The target was mycothiol acetyltransferase from Micrococcales, with this sequence: MSAALIIRPVRPEEYEEAGRVTADAYLASYGDLSESYLSSLRDVEGRLREGDVLVATDQGGAILGSVWVAADGRPLSIDAQPGETDFRQLAVAPTARGRGVGEALTRHVIAVASTRGSHRVFMNSGPQMTGAHALYAKIGFRRLPEREHPIEVEPGRWIDLLAFGLDLDPASA

The starting design was an 82-residue minibinder: MSAYERALEAFRRGEYAHENPEFAREFRKLHQVMSRYRRGEISEEEYRRELERARRLFRERFGWDLDEVLKAYQEFVLTLLA

All structures here were computed, and the effect of each mutation was inferred from those predictions rather than measured.

We began with Y16L, in the binder's second helix, and the complex was predicted to be more stable than with the starting design. Both tyrosine and leucine only grazed the target's I78. Nearby, the binder's A17 came to rest against I78 while its A24 lost that contact, but this exchange does not really explain the gain. Y16L was kept, and this design became the reference, meaning the best so far and the basis for the next mutation.

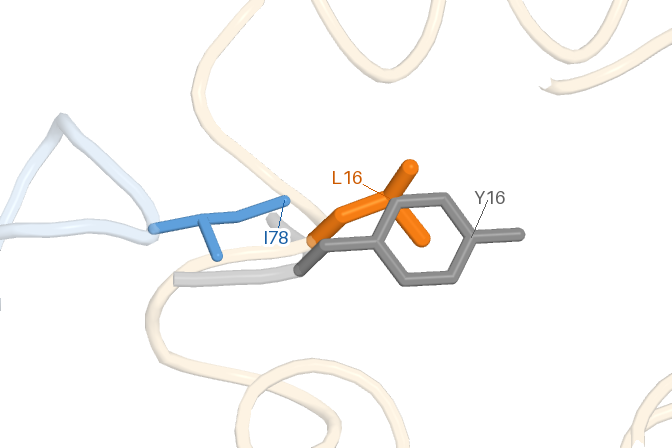
Y16L beside the target's I78, with the old side chain in gray, the new one in orange and the target in blue. The close-ups each come from a single predicted structure, whose polar contacts are dashed; a bond that most other predictions lack is treated as absent in the text.

The next step was S35R, in the third helix, and against the reference the prediction came out better. Serine had simply rested on the target's P150. Arginine preserved that contact and added hydrogen bonds to the target's backbone at P145, E146 and E148. Its long side chain ends in a group rich in hydrogen-bond donors, which probably let it reach carbonyl oxygens too distant for serine. S35R was carried forward.

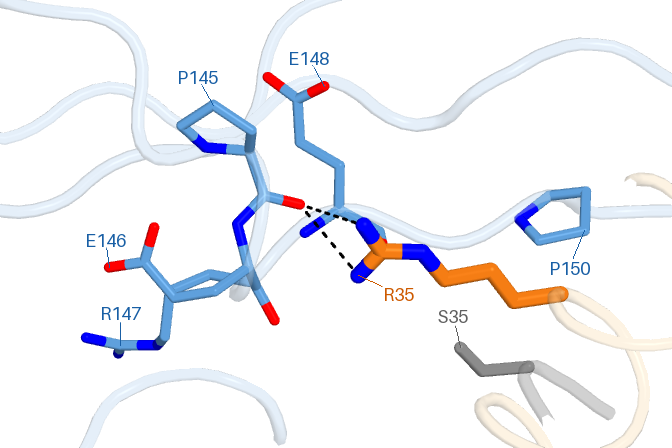
S35R with the target's P145, E146, R147, E148 and P150.

Relative to the reference, F23V, also in the third helix, seemed to disfavor complex formation in the model. Phenylalanine had leaned on the target's I78, whereas the shorter valine found no consistent partner. The binder's H31 and M34 gained contacts, but its Y73 let go of the target's H149, and its Q74 lost a hydrogen bond to the backbone of the target's E152. Covering I78 from this position apparently took a larger side chain, and F23 stayed.

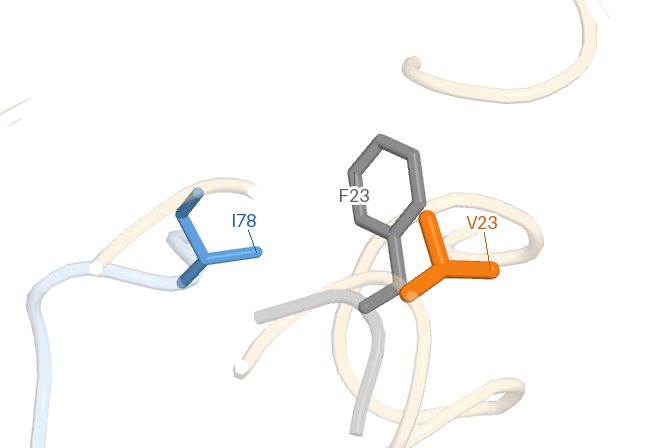
F23V and the target's I78.

With L81Y, in the loop at the binder's C-terminus, predicted binding stayed put. Leucine had touched the target's G126 and M129, and tyrosine retained only G126. Farther away, the binder's R35 traded its hydrogen bond to the target's E148 backbone for packing against E146. The site seemed to accommodate an aromatic ring without rewarding it, so the reference kept L81.

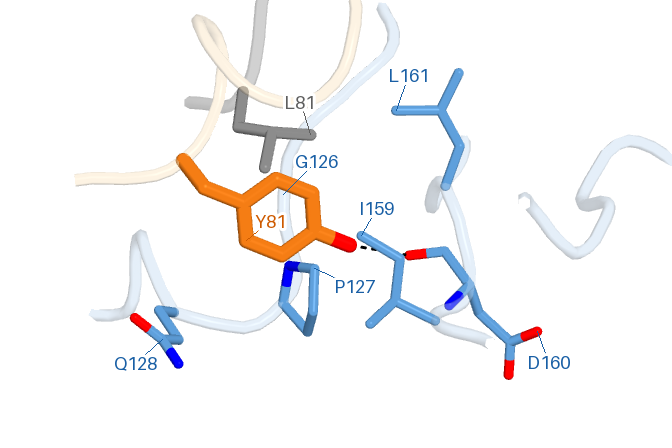
L81Y with the target's G126, P127, Q128 and I159 to L161, the old binder overlaid on the new pose.

The binder bearing R28N, in the third helix, was predicted to engage the target less tightly than the reference did. Arginine had donated a hydrogen bond to the backbone of the target's I78, while asparagine only brushed I78 and D79. Asparagine can donate such bonds too, so the likely problem was reach. The binder's Y73 also lost contacts with the target's H149 and I151, although the binder's Y37 picked up the target's W158. R28 was retained.

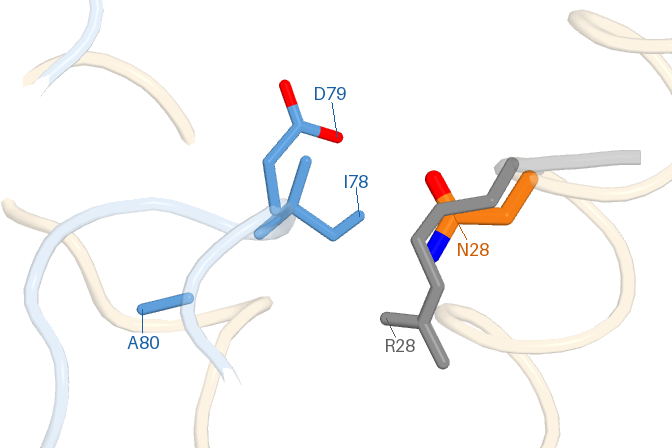
R28N with the target's I78, D79 and A80.

F76M, in the fifth helix, left the binder's modelled hold on the target about as it was. The phenyl ring had lain against the target's R88, which methionine scarcely reached. An aromatic ring can pair favorably with arginine, but this particular pairing appeared to contribute little. The mutation was not adopted.

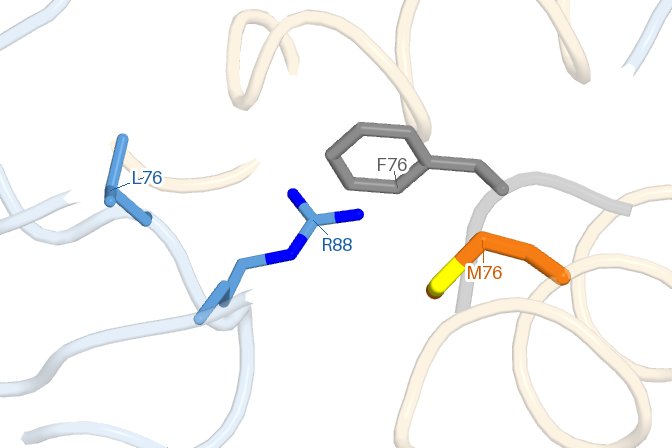
F76M with the target's L76 and R88.

When the binder acquired H31I, in the third helix, the complex was computed to be about as stable as before. Isoleucine sat against the target's H149 just as histidine had, suggesting that this contact did not need a polar ring. Elsewhere, gains and losses may have offset each other: the binder's L80 met the target's W68, for instance, while the binder's Y73 parted from the target's I151. The reference kept H31.

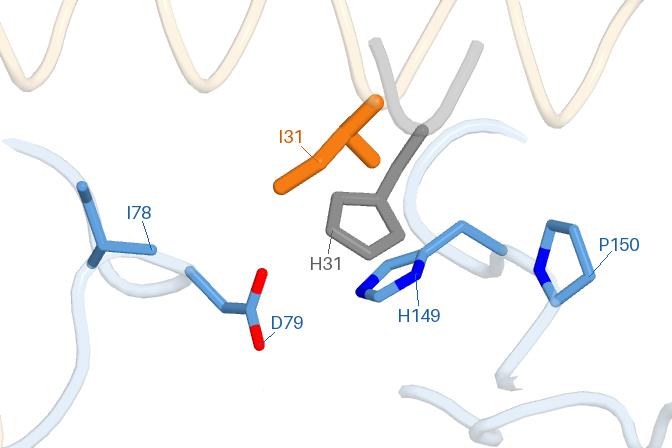
H31I with the target's I78, D79, H149 and P150.

For F27D, one turn earlier in that helix, the prediction was far worse than for the reference. Phenylalanine had covered the target's I78, but aspartate made no lasting contact, and the whole binder shifted. Its H18 came away from the target's E50, R74 and P75. In the new pose, the binder's Y4 hydrogen-bonded to the target's R88 and the binder's R12 formed a salt bridge with E50, though its E9 brought a like charge close to that same glutamate. A short, charged side chain was presumably a poor partner for the hydrophobic I78, and the shift suggested that F27 helped set the pose. It remained in place.

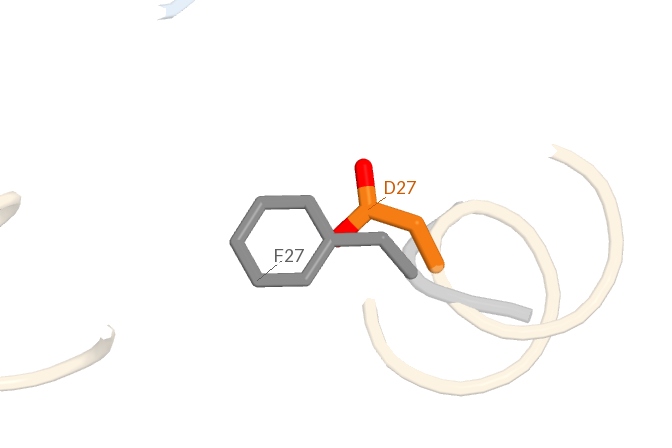
F27D, with the old binder overlaid on the new pose and no target residue drawn.

A82I, at the binder's very tip, appeared to leave predicted complex formation essentially unaffected. In this reference, alanine made only glancing contact with the target's Y26, F87, N124, S125 and M129. Isoleucine settled more fully against F87, M123 and N124, so there seemed to be room for a larger aliphatic group, yet the added packing brought no clear benefit. A82 stayed.

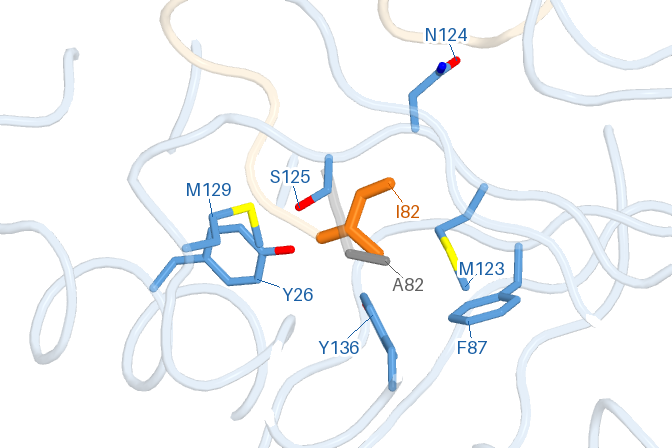
A82I among the target's Y26, F87, M123, N124, S125, M129 and Y136.

The next step returned to the third helix with R35H, and predicted binding went down. Histidine held on to the target's P150 and still hydrogen-bonded to the E148 backbone, but the bonds to P145 and E146 were gone. Together with the serine comparison, this suggested that arginine's advantage lay in spanning that whole stretch of backbone. R35 was kept.

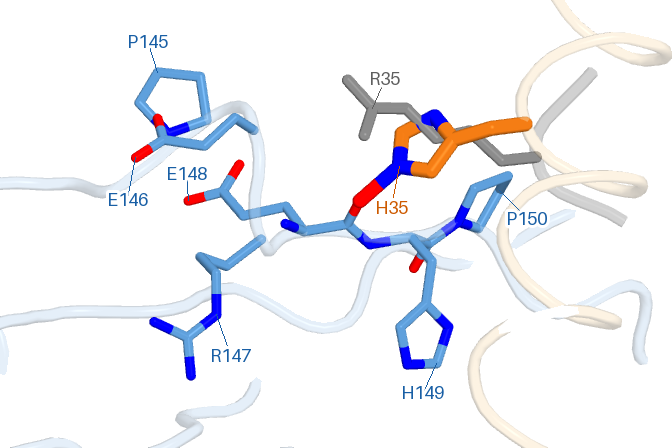
R35H with the target's residues P145 through P150.

Bearing H18Y, in its second helix, the binder was expected to engage the target more tightly than the reference did. Histidine had hydrogen-bonded to the target's E50 and lain against R74 and P75, whereas tyrosine kept only P75 in this comparison. Elsewhere, the binder's Y37, T79 and L80 gained contacts with the target's W158, S40 and W68, respectively, while the binder's Y73, F76 and L81 lost some packing. The local contacts did not account for the improvement, which may have reflected a subtle reseating of the binder. H18Y joined Y16L and S35R in the reference.

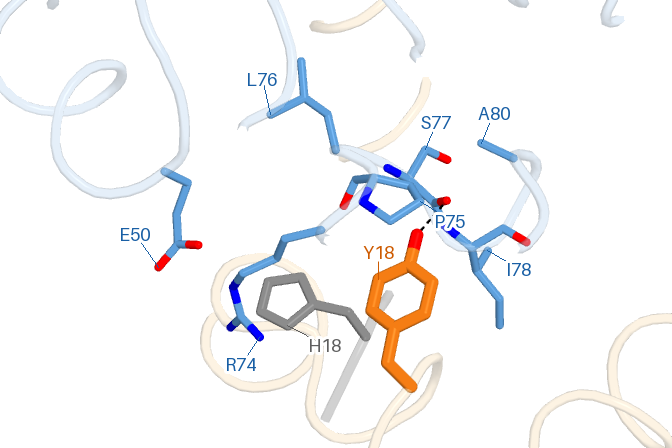
H18Y with the target's E50, R74 to I78, and A80.

Q74V, in the fifth helix, left the computed hold on the target tighter than that of the reference. Glutamine had touched the target's I151 and hydrogen-bonded to the backbone of E152. Valine gave up that bond and nestled against both I151 and V153. Those two side chains lie on the same face of a target strand, and a compact hydrophobic residue plausibly suited them better than a flexible polar one. Q74V was carried forward.

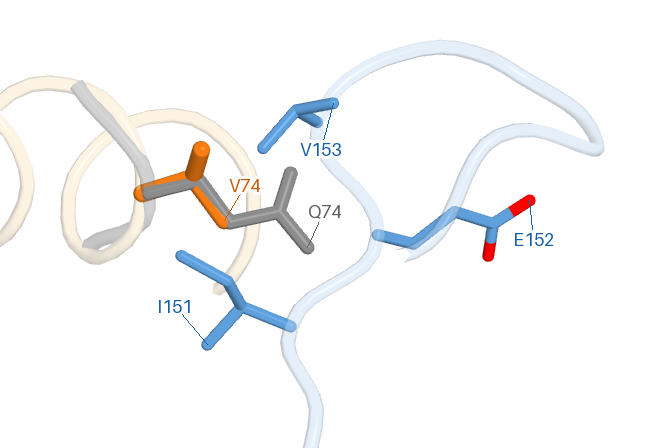
Q74V with the target's I151, E152 and V153.

Once the binder took on A82V at its tip, the modelled complex was about as stable as before. By now the reference's alanine was well seated against the target's F87, R88 and M123, with its backbone hydrogen-bonded to the N124 backbone and to Y136. Valine preserved those bonds, added one from its backbone to the target's S125, and exchanged F87 for Q89 and L90. The binder's Y18 also gained a hydrogen bond to the target's E50. As with isoleucine, extra contacts did not translate into a better design, and alanine remained.

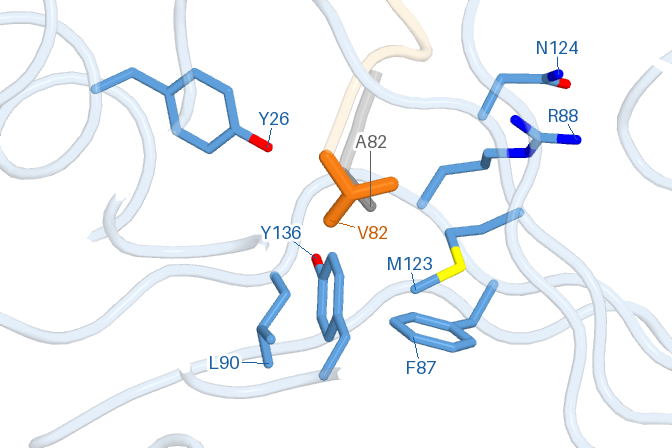
A82V among the target's Y26, F87, R88, L90, M123, N124 and Y136.

At the same position, A82H gave a far worse prediction than the reference. Histidine lay against the target's Y26 and Y37, having lost alanine's packing and its backbone hydrogen bonds. The fifth helix suffered too: the binder's Y73 lost packing with the target's D79, and its V74 and L78 left the target's I151, although its L81 found the target's L161. Since valine and isoleucine had been tolerated, the likely trouble was histidine's rigid, polar ring more than size alone. The mutation was dropped.

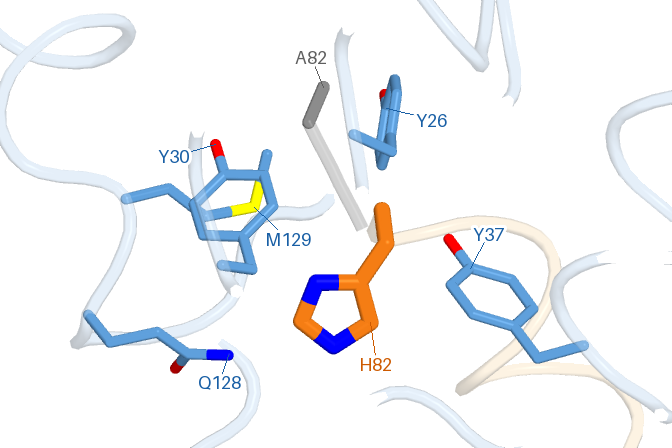
A82H with the target's Y26, Y30, Y37, Q128 and M129, the old binder overlaid on the new pose.

With M34F, in the third helix, complex formation was predicted to be much the same as for the reference. Methionine and phenylalanine each rested on the target's W158, which seemed to accept either a flexible or an aromatic hydrophobic partner. M34 was left in place.

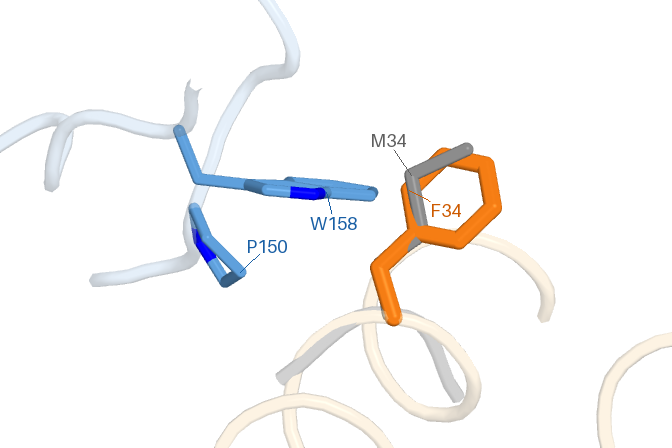
M34F with the target's P150 and W158.

The best design of the series therefore carried Y16L, H18Y, S35R and Q74V. It ranked far above the start in predicted binding, and its interface was modelled with confidence. Its sequence was: MSAYERALEAFRRGELAYENPEFAREFRKLHQVMRRYRRGEISEEEYRRELERARRLFRERFGWDLDEVLKAYVEFVLTLLA

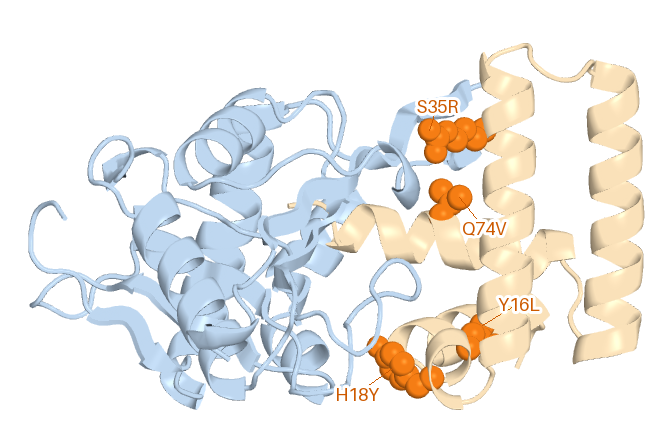
The whole final complex, with the target in pale blue, the binder in pale orange and the side chains that differ from the start as orange spheres.

Taken together, the predictions favored a binder that covered the target's I78 with large hydrophobic side chains, the phenylalanines at binder positions 23 and 27, and met the target's I151 and V153 with a compact hydrophobic one, valine at 74. They favored long hydrogen-bond donors, the arginines at binder positions 28 and 35, for reaching the target's backbone at I78 and around P145 to E148. At the binder's tip they preferred an aliphatic residue, and alanine was enough to let the backbone bond with the target's N124 and Y136. Leucine at binder position 16 and tyrosine at 18 also helped, for less evident reasons, while positions 31, 34, 76 and 81 each tolerated the one alternative tried. The predictions argued against valine at 23, against shorter donors at 28 and 35, and most strongly against aspartate at 27 and histidine at 82.